The site on the molybdopterin synthase sulfur carrier subunit from Thermodesulfobacteriota posed a mixed chemical problem. Its strands exposed nonpolar side chains beside charged residues and glycine-containing loops, so a binder had to cover a greasy surface without leaving nearby polar groups unpaired. An 83-residue minibinder was edited against this site, each mutant being compared with the parent sequence, the best design up to that point. All structures and outcomes came from computation, and none was measured experimentally.

Target sequence: MGLLFMALKVFLSSTLRKYYPGYESSAGIDFHLEEGTSVAALLRNLKIPQKWVKIVMVDGVNAAFDHPLEGNERVAFFPPVGGG

Starting binder: DWQNAKYELPDLVQDADGDPGREIAAFVRSKSAAELRFNLRVARGLIEVYRRDRGDPEGRRALRLARRLRRRIRRELRRRAAQ

The two are predicted to dock like this:
């Protein structure tokens, strides 16, 4: 019964922060989702277009967009560098 | 909150109008060994991805800075282990 205390933390880098007004890098975004939810589904829930995400890290390790999440990870999204 | 700091490197790389070396040095000195070990994983992951973008000047710069971060973290962890 520890699942109520376990939350996914989402961290947004650089230009991706505009998709979450009020983003605080020291705290990240606390997010609750069902076990097995994919990274792609998480991005849809955050309303972040997948095409603007170059790198996904789950607990500091590169992950694919179809990677299933357990719901307790620290997930970071990084945009393409250069962008403009 | 240390995890937030670990994920700030792309901002340093992408938005660095200042001296990235000074910012990397300050970051490395201010973090716990656990935070540094986590950021070592992050830096390795960034290197792996940016290595594939060799044709992009911004990607090459990001790769150089990610490699510099990895190098500085390794050096600092060794320095602390010797104390």
């Amino acid at each position: 019964m520890g699942l109520l205390f376990m939350a996914l933390k989402v961290f947004l880098s650089s230009t991706l922060r505009k998709y979450y007004p009020g983003y605080e890098s020291s705290a990240g975004i606390d997010f609750h989702l069902e076990e097995g939810t994919s990274v792609a589904a998480l991005l849809r829930n955050l309303k972040i277009p997948q095409k603007w995400v170059k790198i996904v890290m789950v607990d500091g390790v590169n992950a694919a967009f179809d990677h299933p999440l357990e719901g307790n990870e620290r997930v970071a999204f990084f945009p393409p560098v250069g962008g403009g | 909150d240390w995890q937030n700091a670990k994920y700030e490197l792309p901002d340093l790389v992408q938005d660095a109008d200042g001296d990235p070396g000074r910012e990397i040095a300050a970051f490395v000195r201010s973090k716990s060994a656990a935070e540094l070990r986590f950021n070592l994983r992050v830096a390795r992951g960034l290197i792996e991805v940016y290595r594939r973008d060799r044709g992009d000047p911004e990607g090459r710069r990001a790769l150089r800075l990610a490699r510099r971060l990895r190098r500085r973290i390794r050096r600092e962890l060794r320095r602390r282990a010797a104390q």

## Phe38Thr and Ala62Trp

Binder Phe38, in helix 3, lay against target Asp59 and Gly60, while Ala62, in helix 4, grazed target Val81. The predicted outcome of Phe38Thr with Ala62Trp was a loss of engagement. No reliable pose emerged, and the effects of removing one ring and adding another could not be separated.

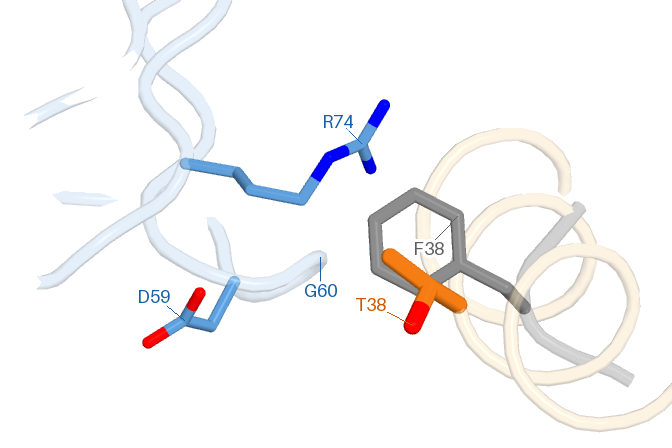
Phe38Thr near target Asp59, Gly60 and Arg74, with the old side chain gray, the new one orange and target residues blue. Throughout, dashed lines are the polar contacts of just the one model drawn; some don't hold up in repeat predictions, and the text doesn't count them.

## Phe38Met

Phe38Met changed only the residue covering target Asp59 and Gly60. After this edit, the binder showed a loss in computed affinity, and its placement was uncertain. A flexible chain may have covered the exposed backbone at glycine less well than a flat ring.

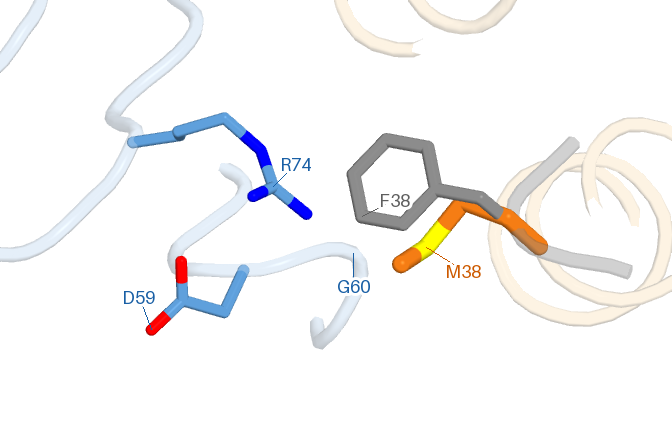
Phe38Met beside target Asp59, Gly60 and Arg74.

## Asp15Asn and Val42Tyr

Binder Asp15, in helix 1, brushed target Ser14, and Val42, in helix 3, rested on target Met57. The Asp15Asn and Val42Tyr mutant was predicted to be affinity-lowering. It gave no dependable pose. Tyrosine may have been too large, although the lost charge could also have mattered.

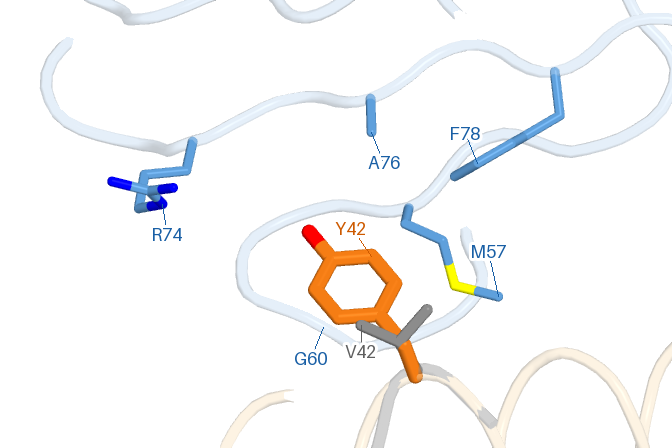
Val42Tyr among target Met57, Gly60, Arg74, Ala76 and Phe78.

## Phe38Tyr and Leu46Asn

Phe38Tyr added a hydroxyl to the ring over target Asp59 and Gly60, and Leu46Asn replaced a helix 3 contact with target Met57 and Phe78. This mutant was modelled as a weaker binder than the parent sequence. Its pose was unresolved. An amide on that nonpolar patch was plausibly costly, but neither edit was tested alone.

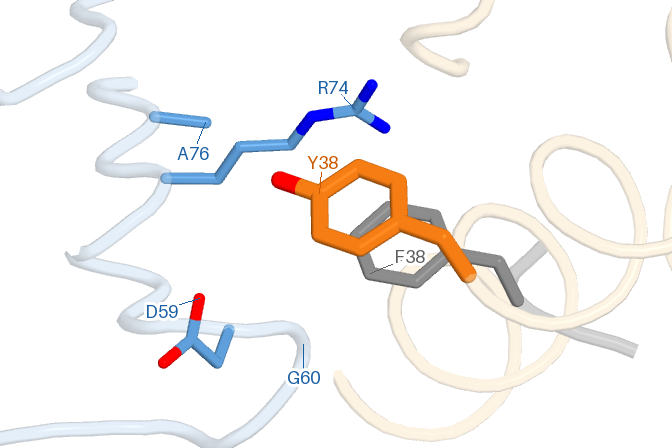
Phe38Tyr with target Asp59, Gly60, Arg74 and Ala76.

## Phe38His

Phe38His put a smaller, more polar ring in place of the one against target Asp59 and Gly60. The computed result was a loss of engagement. The complex could not be placed with confidence, suggesting that a flat ring alone was insufficient.

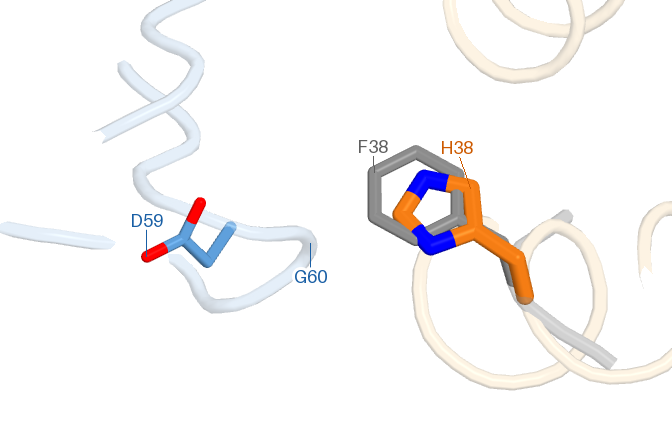
Phe38His next to target Asp59 and Gly60.

## Pro10Ala and Arg41Phe

Binder Pro10, in helix 1, contacted target Phe78, and Arg41, in helix 3, lightly met target Asp59 and Gly60. After Pro10Ala and Arg41Phe, predicted affinity fell sharply. No trustworthy pose remained. Removing a positive charge near aspartate may have hurt, but the pair did not isolate that effect.

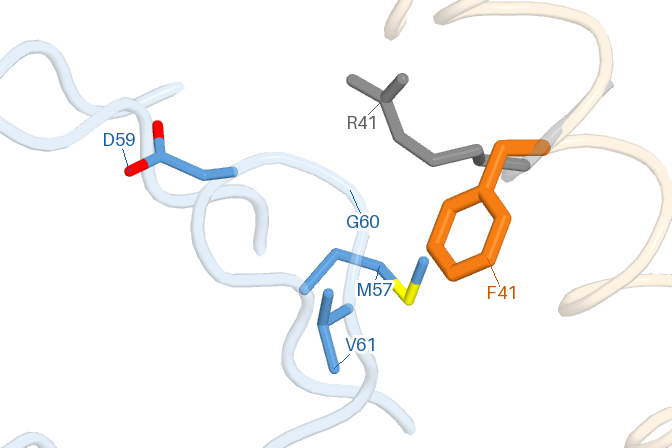
Arg41Phe near target Met57, Asp59, Gly60 and Val61.

## Gly59Tyr

Gly59Tyr added a side chain in helix 4, where the binder had only skimmed target Val81. The mutant was computed to be strongly affinity-enhancing and became the parent sequence. Tyr59 lay against target Lys54 and Val81 and hydrogen-bonded to the Val81 backbone. Binder Glu48 also gained a hydrogen bond to target Asn62, and Ala62 settled onto Val81. The tyrosine probably filled vacant space, while replacing glycine may have steadied the helix.

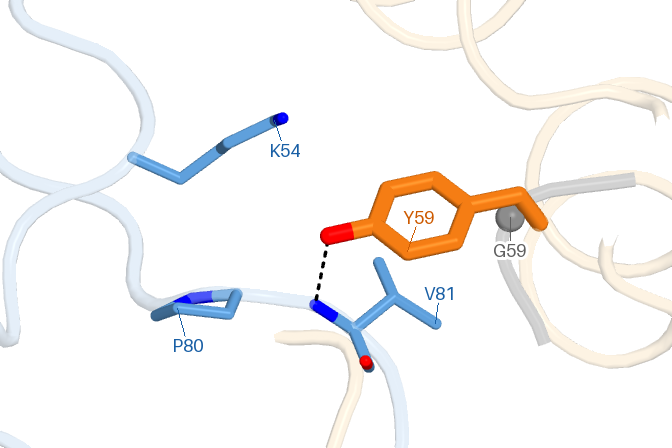
Gly59Tyr with target Lys54, Pro80 and Val81.

## Ala5Gly

Ala5Gly removed a methyl group in the binder's N-terminal loop that brushed target Phe11. This mutant was predicted to bind more weakly than the new parent sequence. Gly5 kept no stable contact, although binder Phe38 reached target Arg74. Greater loop flexibility was a possible cause.

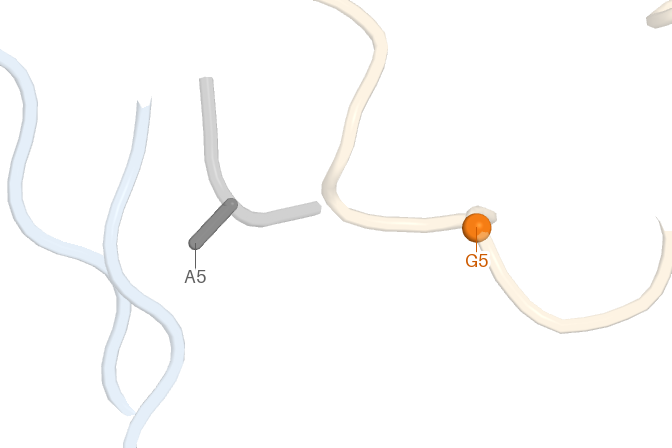
Ala5Gly, with the old binder overlaid on the new pose and no target residue close enough to draw.

## Ala5Ile

Ala5Ile enlarged the same residue at the edge of target Phe11. The modelled outcome for engagement was a loss. The binder shifted and Ile5 found no lasting partner, so added nonpolar bulk apparently did not secure this loop.

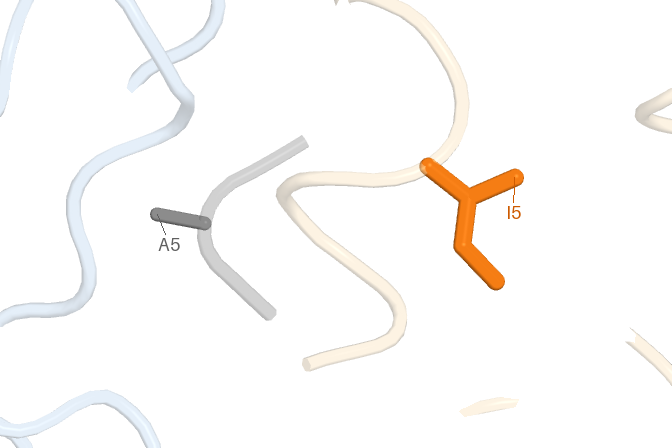
Ala5Ile, with the old binder superposed on the new pose and no target residue within drawing range.

## Gln3Tyr

Gln3Tyr altered a binder loop residue with no persistent target contact. After the edit, expected affinity was below that of the parent sequence. Tyr3 was likewise unengaged, the pose moved, and binder Phe38 met target Arg74. These contacts did not explain the decline.

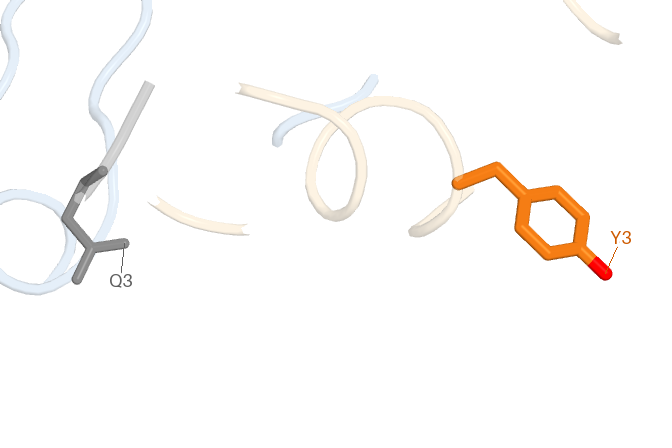
Gln3Tyr, with the old binder laid over the new pose and no target residue near enough to show.

## Val42Ile

Val42Ile lengthened the binder side chain resting on target Met57. The mutant was classed as affinity-lowering in the prediction. Ile42 still touched Met57, but the binder moved, suggesting little room for even one more carbon.

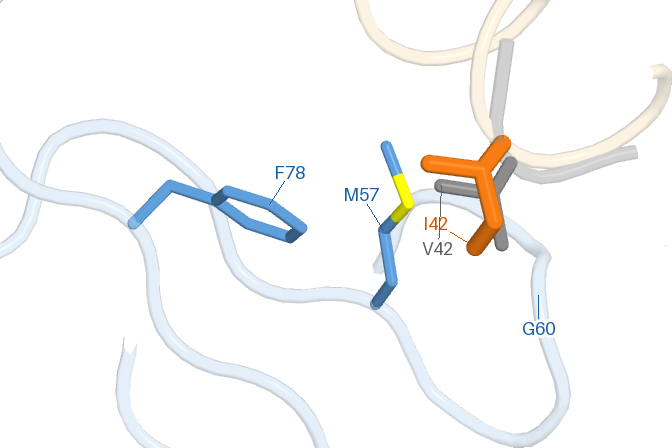
Val42Ile beside target Met57, Gly60 and Phe78.

## Lys6Arg and Phe38Trp

In the parent sequence, loop residue Lys6 contacted target Phe11, and Phe38 covered target Gly60. The Lys6Arg and Phe38Trp mutant was a weaker predicted binder. Arg6 had no steady partner, while Trp38 spanned target Asp59, Gly60 and Arg74. In the shifted pose, binder Val42 reached target Phe78, but Val49 left target Lys54. The larger ring may have displaced helix 3, though either edit could have contributed.

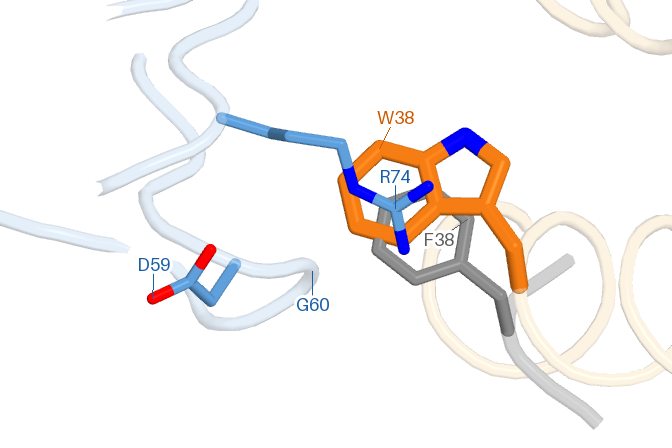
Phe38Trp against target Asp59, Gly60 and Arg74.

## Ala62Val

Ala62Val enlarged the helix 4 residue that now sat against target Val81. The predicted outcome was a large loss of engagement. Val62 did not hold that contact, and the binder moved. Its Lys6 and Tyr7 gained contacts, but Val42 left target Met57, and Gly45 and Glu48 lost their hydrogen bonds to target Asn62. A branched side chain probably did not fit where a methyl had.

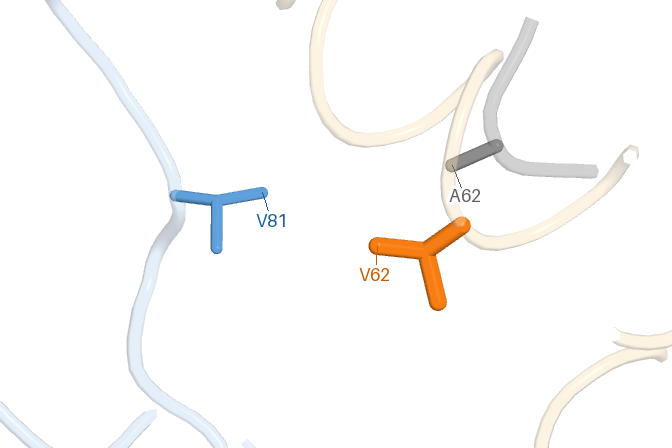
Ala62Val near target Val81.

## Phe38Met with Tyr59 present

Phe38Met was repeated in the Tyr59 parent sequence, where the ring lay on target Gly60. After the edit, modelled affinity dropped steeply. Met38 touched target Asp59 instead, and the backbone hydrogen bond from binder Gly45 to target Asn62 disappeared. The ring therefore seemed to help seat helix 3 beyond its own contact.

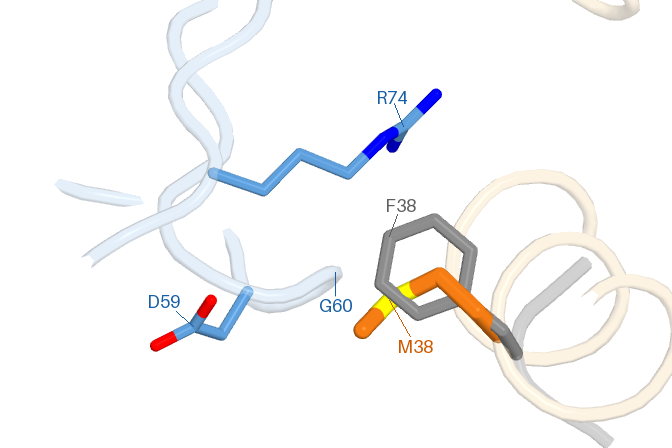
Phe38Met in the Tyr59 binder, with target Asp59, Gly60 and Arg74.

## Phe38Leu

Phe38Leu replaced the ring over target Gly60 with a branched aliphatic group. The mutant was predicted to be strongly affinity-lowering. Leu38 only grazed target Asp59, Gly60 and Arg74. Binder Pro10 reached target Ser13, but Gly45 lost its bond to target Asn62 and Val49 left target Lys54. Hydrophobicity without the ring's shape appeared inadequate.

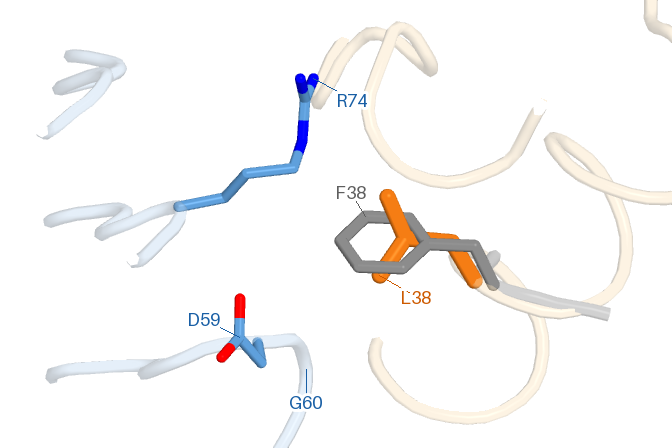
Phe38Leu near target Asp59, Gly60 and Arg74.

## Asp1His and Val42Trp

Binder Asp1 had no regular target contact, whereas Val42 rested on target Met57. The Asp1His and Val42Trp mutant was computed to be a much weaker binder. His1 remained unengaged, and Trp42 lay on target Phe11, Gly60 and Ala76. Helix 1 gained contacts in the altered pose, but binder Phe38, Arg41 and Gly45 lost theirs with target Gly60, Asp59 and Asn62, respectively. Tryptophan probably pried helix 3 away, although it was not tested alone.

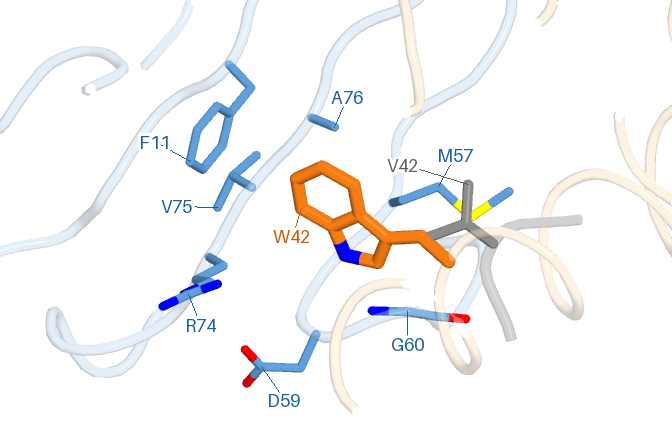
Val42Trp among target Phe11, Met57, Asp59, Gly60, Arg74, Val75 and Ala76.

## Phe38Met and Glu58Tyr

Binder Phe38 covered target Gly60, and Glu58, in helix 4, skimmed target Val81 and Gly82. Phe38Met with Glu58Tyr produced a large predicted loss of engagement. Tyr58 lay along target Gly82 and Gly83, Met38 made only glancing contact, and the shifted binder's Val42 left target Met57. Phe38Met alone had also been very costly, so the contribution of Tyr58 was unclear.

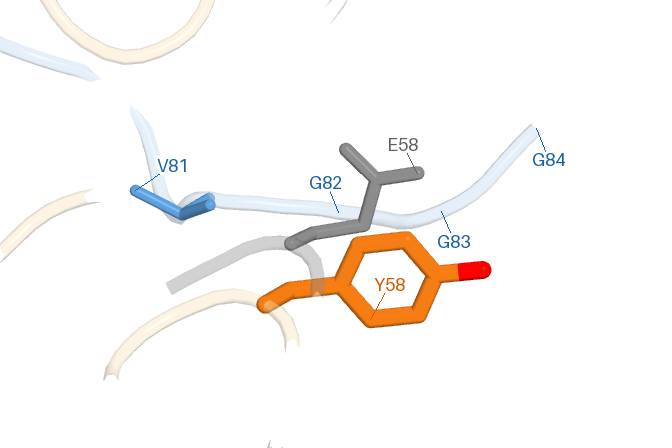
Glu58Tyr along target Val81, Gly82, Gly83 and Gly84.

## Pro10Ala

Pro10Ala was made alone in the Tyr59 parent sequence, in which the proline no longer held a target contact. After the edit, the binder showed a gain in predicted affinity, and the mutant became the parent sequence. Ala10 rested on target Phe78, perhaps because alanine let helix 1 sit more favorably. This cast suspicion on Arg41Phe in the earlier pair, although the background had also changed.

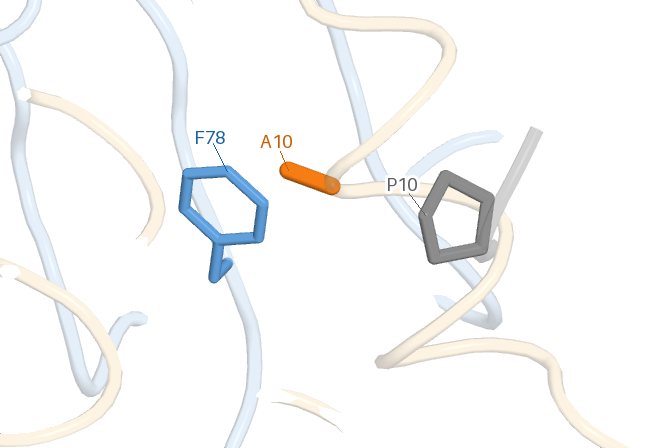
Pro10Ala beside target Phe78, with the old binder overlaid on the new pose.

## Ala5Asn and Lys6Arg

In this parent sequence, the backbone of binder Ala5 hydrogen-bonded to target Arg74, and Lys6 touched target Phe11 and Ser26. The Ala5Asn and Lys6Arg mutant was modelled as affinity-enhancing, and both edits were kept. Asn5 contacted target Phe11, Ser25 and Ser26 and hydrogen-bonded to the Ser25 backbone, an anchor that neither glycine nor isoleucine had supplied. Arg6 lay against target Arg74 despite their like charges, as guanidinium groups sometimes can. Neither edit could be credited separately.

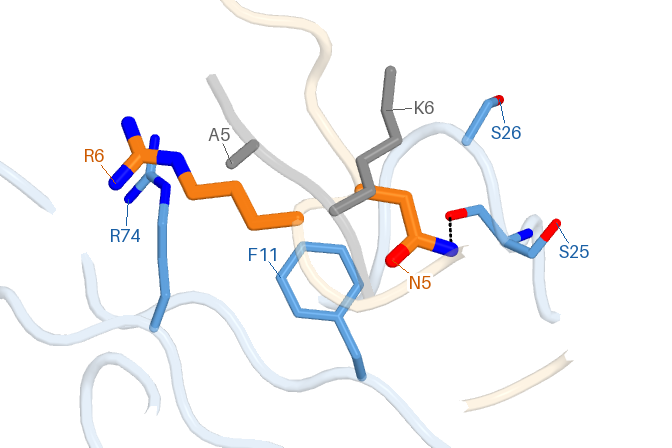
Ala5Asn and Lys6Arg with target Phe11, Ser25, Ser26 and Arg74, the old binder superposed on the new pose.

## What the target wanted from a binder

The best design carried Ala5Asn, Lys6Arg, Pro10Ala and Gly59Tyr. It had a confidently modelled interface and was predicted to bind far better than the starting binder.

Final binder: DWQNNRYELADLVQDADGDPGREIAAFVRSKSAAELRFNLRVARGLIEVYRRDRGDPEYRRALRLARRLRRRIRRELRRRAAQ

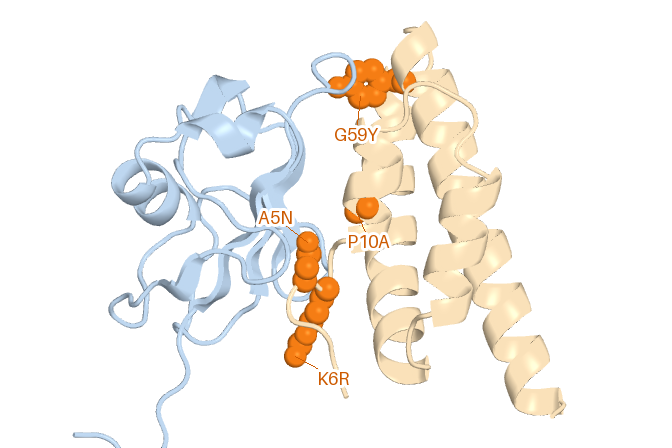
The whole final complex, with the target pale blue, the binder pale orange and the side chains that differ from the start as orange spheres.

The predictions favored a closely seated helix 3, with binder Phe38 over target Asp59 and Gly60 and a compact Val42 beside Leu46 on target Met57. Polar contacts flanked this core, joining binder Arg41 to the target Asp59 backbone and Gly45 and Glu48 to target Asn62. Near target Val81, they favored tyrosine at binder position 59, offering both a ring and a hydrogen bond, and a small alanine at 62. At the other end, they favored Ala10 on target Phe78 and the Asn5 and Arg6 pair in the loop.

Several unedited binder residues also carried the modelled interface, although their requirements were not tested. Tyr7 covered target Phe11, Met57 and Ala76, while Val49 and Tyr50 lay on target Ile55. Asp11 and Asp53 formed salt bridges with target Arg17 and Lys54, respectively.

The predictions argued against replacing Phe38, enlarging Val42 or Ala62, and adding hydrophobic bulk at loop positions 3 and 5. New contacts generally did not compensate when helix 3 lost its hold on the target.